Mutations in a minibinder against an Enterobacteriaceae DUF6388 family protein

The binder covered a largely helical surface of its target, a DUF6388 family protein from Enterobacteriaceae, on which aromatic and aliphatic patches lay among charged side chains. The starting design was a minibinder of 68 residues and three helices. All structures and effects on binding described here were computed, and none was measured.

Target sequence: MTIDDCFKTARELFVKNNAQLMNRIQHEAIMHAQNVGLSEEQFCELETNKHFAQYLTKHSDDPTVSVIRLMAPDNTTRKELLLGYYRTVSQHLGISVESYFAMNSISISDL

Starting binder sequence: ELFFLLFFFKENGDFEKFFSKFKEEVPKIAEDSEDPEEKIRRLKAVQRIINYLWFFKYMEKEEKKEKN

Predicted starting complex, target first:
Amino acid sequence: MTIDDCFKTARELFVKNNAQLMNRIQHEAIMHAQNVGLSEEQFCELETNKHFAQYLTKHSDDPTVSVIRLMAPDNTTRKELLLGYYRTVSQHLGISVESYFAMNSISISDL
Amino acid sequence: ELFFLLFFFKENGDFEKFFSKFKEEVPKIAEDSEDPEEKIRRLKAVQRIINYLWFFKYMEKEEKKEKN
């Protein structure tokens, strides 16, 4: 299971479980997409992804961390995905993964 | 507003250019400041941007998979 798989499954579940929100977004797109310079499809994509990100960040400031914790099937997979992600982000920041943990108050034992 | 800005870059093709350039400049940000608290603030701000860049990157991959 990959992080992409986690996002795909979680987004599908979010859309399925929020049918009223999806209907409202579709109506808003018909009425407002042109006013903001978007197609209806682009408006729906933007608004759906915005609500999905808000949902994910309810439990963590980082939506990728949240989606891994929600969708990983077991502790081993969760720890592997989180550690791989943290190493990638710390590399982009130009700091050690240990410094990244310290900056974000992440305990390696609690992964 | 960061979310809308990144979405707009994604739709207009600027996202990949921004992400690549940003990755090159990020390691230099902490070297420009002598103040430890300012270095941490800069790193935290950059981290937030990177976290959302990865979110949009993953969402873009899902769109391409569905097309293929």
């Amino acid at each position: 299971m990959t992080i992409d798989d986690c996002f795909k499954t979680a987004r599908e579940l979010f859309v399925k479980n929020n049918a009223q929100l999806m209907n409202r977004i579709q109506h808003e797109a018909i009425m407002h997409a042109q006013n903001v310079g978007l197609s209806e499809e682009q408006f729906c994509e933007l608004e759906t992804n915005k609500h999905f990100a808000q949902y994910l960040t309810k439990h963590s400031d980082d939506p990728t961390v949240s989606v891994i914790r929600l969708m990983a099937p077991d502790n081993t997979t969760r720890k592997e995905l989180l550690l791989g992600y943290y190493r990638t982000v710390s590399q982009h920041l130009g700091i050690s993964v240990e410094s990244y943990f310290a900056m974000n108050s992440i305990s390696i034992s609690d992964l | 507003e960061l979310f809308f800005l990144l979405f707009f870059f994604k739709e207009n093709g600027d996202f990949e250019k921004f992400f690549s350039k940003f990755k090159e400049e990020v390691p230099k940000i902490a070297e420009d400041s002598e103040d430890p608290e300012e270095k941490i603030r800069r790193l935290k701000a950059v981290q937030r941007i990177i976290n959302y860049l990865w979110f949009f990157k993953y969402m873009e991959k899902e769109e391409k998979k569905e097309k293929n």

The binder's first helix lay against target Leu46 and its neighbours, and its second reached target His92 and Leu93. The third ran from target Met103, past Tyr85 and Phe52, to Phe7 and the charged residues nearby. Every mutation was made in the binder, and each mutant was compared with the parent sequence, meaning the best design up to that point.

Mutant 1. With threonine in place of Phe55, computed binding went down. The phenylalanine, in the third helix, had packed against target Phe7, Phe52, Ala53 and Pro63, whereas the threonine could not be placed with confidence. A small, polar side chain probably could not fill this hydrophobic site. The parent sequence was retained.

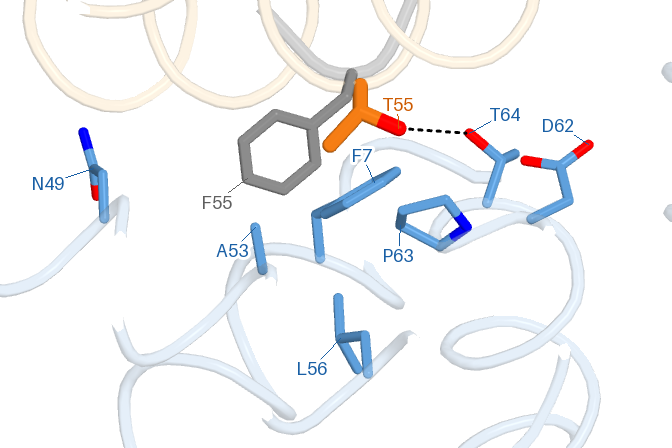
Threonine in place of binder Phe55 near target Phe7, Ala53 and Pro63, with the old side chain gray, the new one orange and target residues blue. Only one of the repeated predictions is pictured each time, with dashes for its possible hydrogen bonds; a bond that most other predictions lack is treated as absent in the text.

Mutant 2. Phenylalanine in place of Trp54, together with alanine in place of Tyr58, gave a mutant expected to be a stronger binder. Phe54 kept the tryptophan's contacts with target Tyr85, Thr88 and His92. One helical turn along, Ala58 still touched target Phe7 but gave up the tyrosine's contacts with Ile3 and Asp4, and binder Phe7 left target Glu45. Smaller side chains may have let the third helix settle more comfortably, although neither mutation was tested alone. This mutant became the parent sequence.

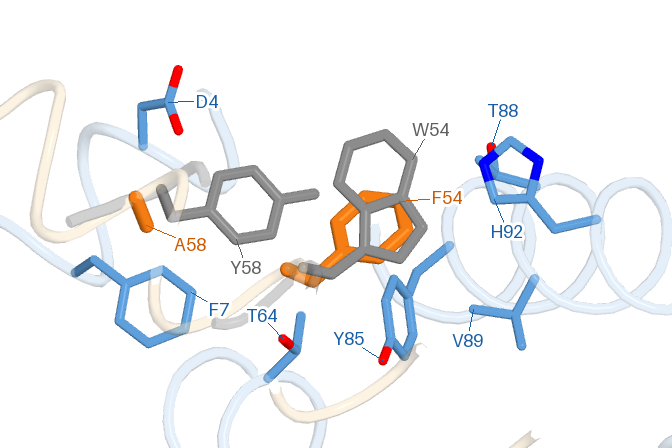
Phenylalanine in place of binder Trp54 and alanine in place of Tyr58, with target Phe7, Tyr85, Thr88 and His92.

Mutant 3. Methionine in place of Phe7 and arginine in place of Glu62 left computed binding about the same. In the first helix, methionine packed on target Leu46 as the ring had. Glu62 had rested on target Lys8, while Arg62 formed a salt bridge with target Glu45 and lay against the similarly charged Arg11. Attraction and repulsion may have offset each other. Neither mutation was kept.

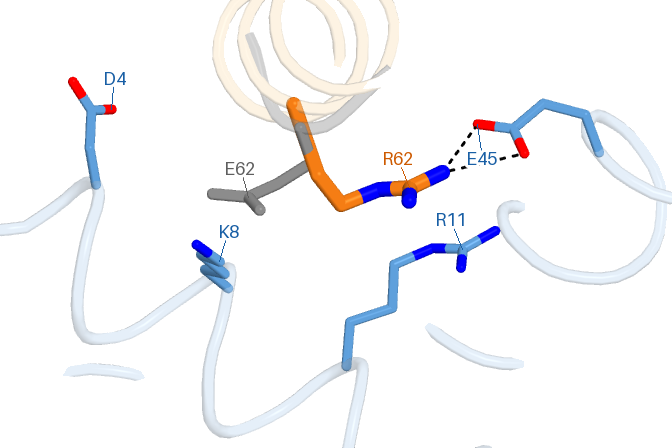
Arginine in place of binder Glu62, with target Lys8, Arg11 and Glu45.

Mutant 4. A mutant with isoleucine in place of Val26 and alanine in place of Lys61 was expected to bind about as well as the parent sequence. The larger Ile26, in the second helix, added target His92 to the existing contact with Leu93. Ala61 lost the lysine's salt bridge with target Asp4, and binder Lys44 lost its hydrogen bond to the backbone of target Met103. The added packing may have balanced these losses, and the pair was set aside.

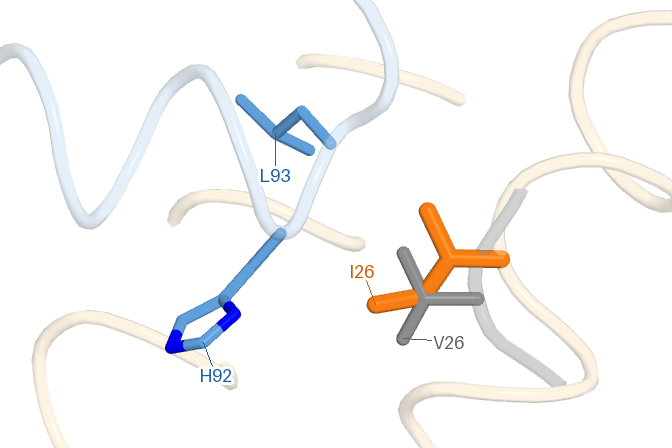
Isoleucine in place of binder Val26, with target His92 and Leu93.

Mutant 5. Computed binding went up with arginine in place of Glu66. The glutamate, near the end of the third helix, had only grazed target Arg11. The arginine formed a salt bridge with target Glu45, despite lying near the positive Arg11. Salt bridges also appeared between binder Glu62 and target Arg11, and between binder Lys67 and target Glu41. The gain plausibly came from better charge pairing along this whole end of the helix. Arg66 was carried forward.

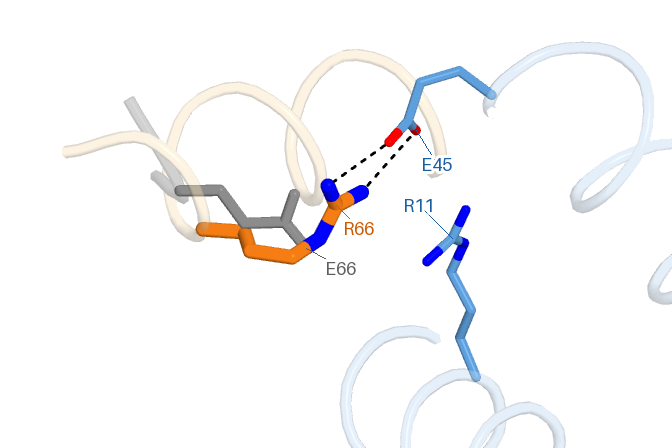
Arginine in place of binder Glu66, with target Arg11 and Glu45.

Mutant 6. Arginine in place of Lys23, combined with isoleucine in place of Glu62, made no clear difference to computed binding. Arg23 packed on target His92, which the lysine had scarcely reached. Ile62 kept contact with target Lys8 and Arg11 and added Phe7, but could not form the salt bridge with Arg11. Closer packing seemed to have been traded for a charge pair, and the parent sequence stood.

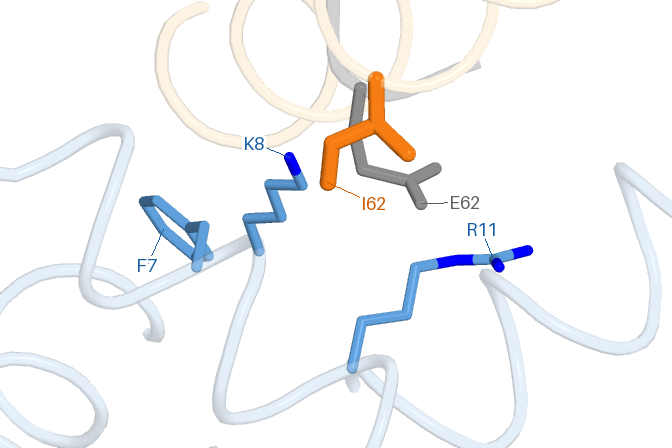
Isoleucine in place of binder Glu62, with target Phe7, Lys8 and Arg11.

Mutant 7. With glutamate in place of Lys65, computed binding was essentially unchanged. The lysine had made no lasting contact in the parent sequence, and the glutamate formed a salt bridge with target Lys8. Exposed charge pairs compete with water, which may explain why this one added so little. It was not adopted.

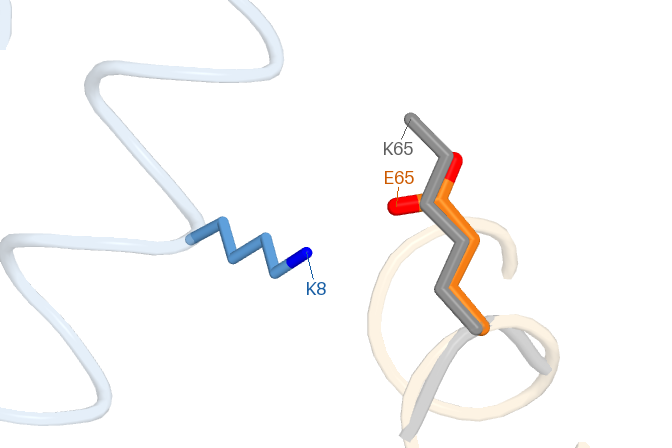
Glutamate in place of binder Lys65, with target Lys8.

Mutant 8. Tyrosine in place of Glu63 was expected to give neither a stronger nor a weaker binder. The glutamate had sat near the like charges of target Glu41 and Glu45. Tyrosine removed that mismatch, kept the packing on Glu45 and formed a hydrogen bond with Glu41. The original repulsion may have been mild, perhaps softened by binder Arg66 and Lys67. Glu63 was retained.

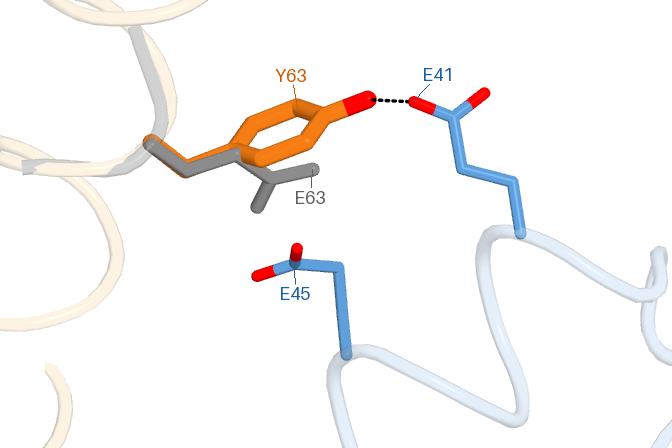
Tyrosine in place of binder Glu63, with target Glu41 and Glu45.

Mutant 9. When valine in place of Ala30 accompanied tyrosine in place of Glu63, computed binding again stayed level. Neither residue at position 30, in the second helix, made steady contact with the target, and Tyr63 behaved as before. Binder Leu43 and Gln47 gained contacts with target Ile95 and Met103, respectively, while binder Glu62 stopped packing on target Arg11. These shifts apparently amounted to little, and the parent sequence was kept.

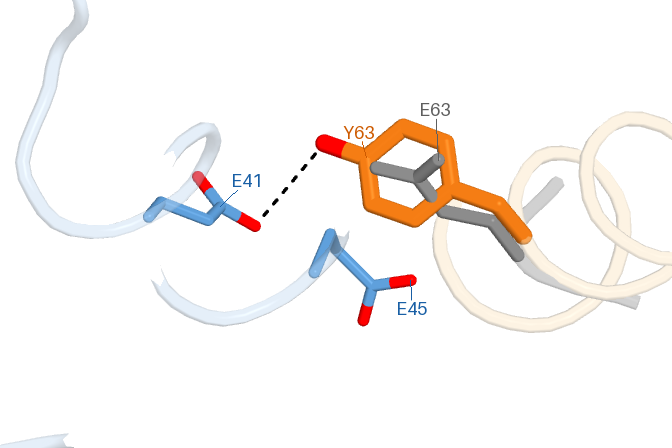
Tyrosine in place of binder Glu63, as modelled in the double mutant, with target Glu41 and Glu45.

Mutant 10. Phenylalanine in place of Leu43 and glutamate in place of Lys65 produced no appreciable change in computed binding. Early in the third helix, Phe43 extended the leucine's contact with target Met103 to Leu93 and Ile95, and Glu65 again paired with target Lys8. Binder Lys44 gained a hydrogen bond to target Asn104, but binder Lys44, Val46 and Ile50 lost packing on target Met103, Leu93 and Val89, respectively. The ring may have made its contacts at its neighbours' expense. Both mutations were dropped.

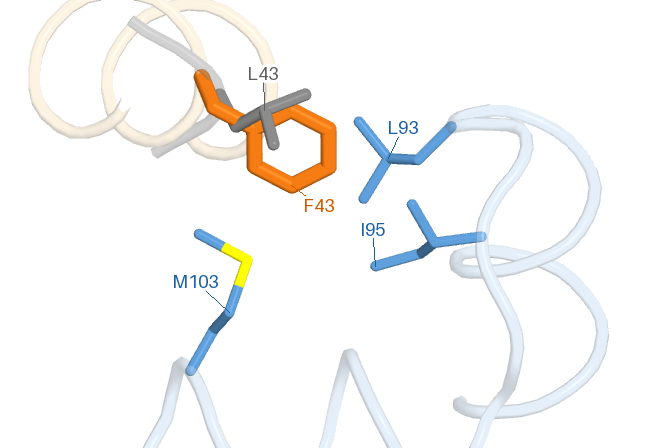
Phenylalanine in place of binder Leu43, with target Leu93, Ile95 and Met103.

Mutant 11. The mutant bearing tyrosine in place of Phe19 and tyrosine in place of Leu53 was expected to be a stronger binder. In the second helix, Tyr19 preserved the ring's packing on target His92 and added a hydrogen bond to it. Position 53, in the third helix, had no steady target contact before or after. The hydrogen bond offered a possible explanation, but an indirect effect of Tyr53 could not be excluded. Both tyrosines entered the parent sequence.

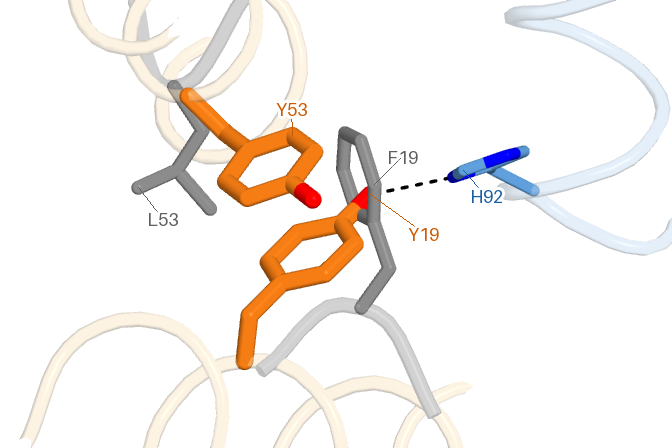
Tyrosines in place of binder Phe19 and Leu53, with target His92.

Mutant 12. Glycine in place of Asn51, with leucine in place of Met59, was expected to make a weaker binder. The asparagine, midway along the third helix, had formed hydrogen bonds with target Asp62 and Tyr85, whereas glycine offered only backbone bonds to Thr64 and Tyr85. Leu59 stayed on target Asn49 and Phe52 but exchanged Phe7 for Arg11. Binder Gln47 reached target Asp62, while binder Ile40 and Lys44 lost hold of target Met103. The missing side chain and glycine's tendency to loosen helices were possible causes, though the mutations were not separated. The parent sequence was retained.

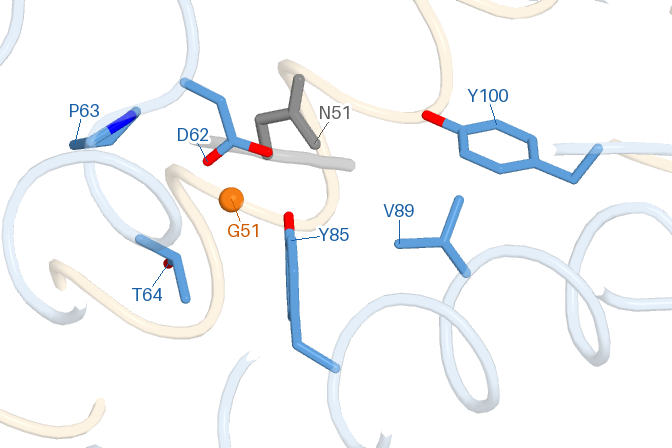
Glycine in place of binder Asn51, with target Asp62, Thr64 and Tyr85.

Mutant 13. With proline in place of Ala58 and lysine in place of Glu63, computed binding went down sharply. Pro58 still touched target Phe7, but Lys63 made no steady contact, despite having a charge suited to target Glu41 and Glu45. Binder Phe55, Met59 and Glu62 lost packing on target Asn49, Phe7 and Lys8, respectively. Proline lacks the amide hydrogen needed within a helix and probably distorted this stretch, although the lysine may have contributed. Neither mutation was carried forward.

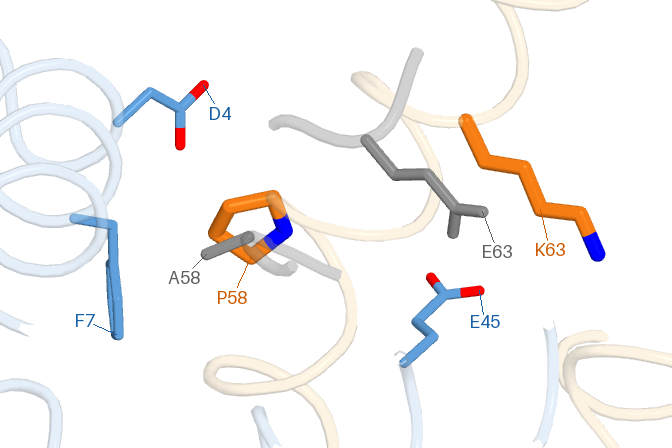
Proline in place of binder Ala58 and lysine in place of Glu63, with target Asp4, Phe7 and Glu45.

Mutant 14. Computed binding held steady with aspartate in place of Glu11. The glutamate, in the first helix, had formed a hydrogen bond with target Gln42, and the shorter aspartate kept no regular contact. That bond therefore appeared to contribute little. Glu11 remained in the parent sequence.

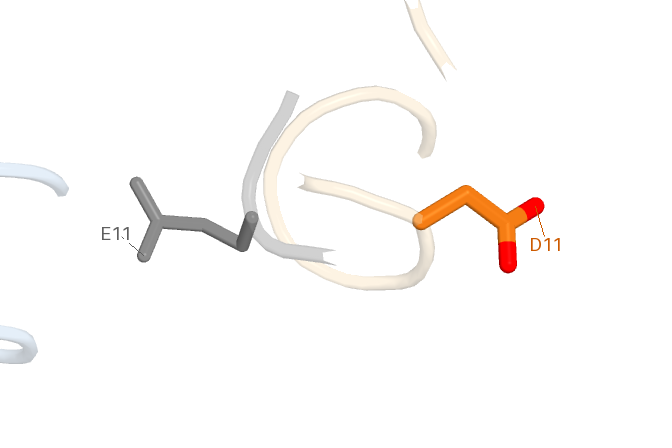
Aspartate in place of binder Glu11, with the old binder laid onto the new pose and no target residue close enough to be drawn.

Mutant 15. Isoleucine in place of Phe8 was expected to yield a stronger binder. The phenylalanine, in the first helix, had no stable target contact, and the isoleucine only brushed target Leu38. Next door, binder Phe7 regained its packing on target Glu45, while binder Glu62 came near that residue's like charge. The first helix may have shifted favorably, but the contacts did not clearly explain the gain. Ile8 was carried forward.

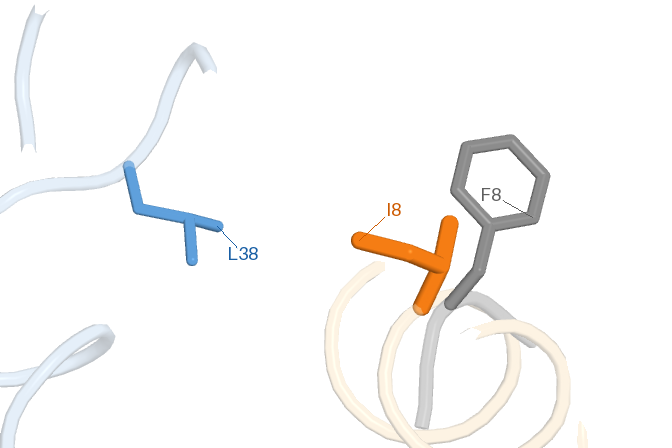
Isoleucine in place of binder Phe8, with target Leu38.

Mutant 16. Glutamine in place of Asn51 left computed binding much as it was. The longer amide kept the packing and hydrogen bond with target Asp62, and exchanged the bond to Tyr85 for one to Tyr100. This polar site seemed to accept either amide, and the parent sequence was retained.

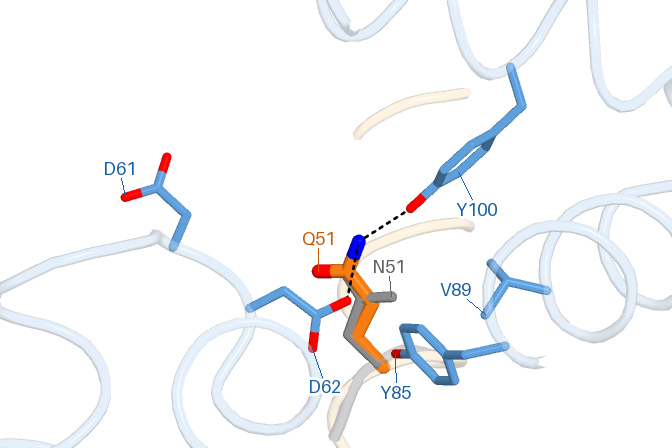
Glutamine in place of binder Asn51, with target Asp62, Tyr85 and Tyr100.

The best design overall was mutant 15, which carried Ile8, Tyr19, Tyr53, Phe54, Ala58 and Arg66. It was expected to be a much stronger binder than the starting design, and its interface was modelled with confidence.

Final binder sequence: ELFFLLFIFKENGDFEKFYSKFKEEVPKIAEDSEDPEEKIRRLKAVQRIINYYFFFKAMEKEEKKRKN

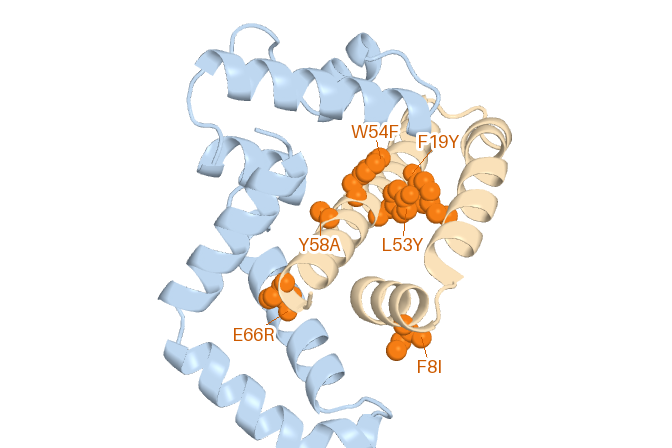
The final complex, with the target pale blue, the binder pale orange and the side chains that differ from the start shown as orange spheres.

The predictions favored an intact third helix presenting a hydrophobic face. Its clearest requirement was a large nonpolar side chain at binder position 55, where phenylalanine met target Phe7, Phe52, Ala53 and Pro63. Phenylalanine at 54, against target Tyr85 and His92, was favored jointly with alanine at 58. Aliphatic residues at binder positions 26, 43, 46 and 50 covered target Leu93, and either amide at 51 suited target Asp62. Binder Phe3, Phe4 and Phe7 covered target Leu46 throughout the retained designs.

Around this core, the predictions favored arginine at binder position 66 facing target Glu45, isoleucine at 8, and tyrosine at 19 against target His92, the last tested only with tyrosine at 53. Extra bulk at 26 or 43, in the pairs tried, and new polar contacts at 63 or 65 brought no computed gain. The predictions argued against threonine at 55 and, with the caution due to paired mutations, against glycine at 51 or proline at 58 within the main binding helix.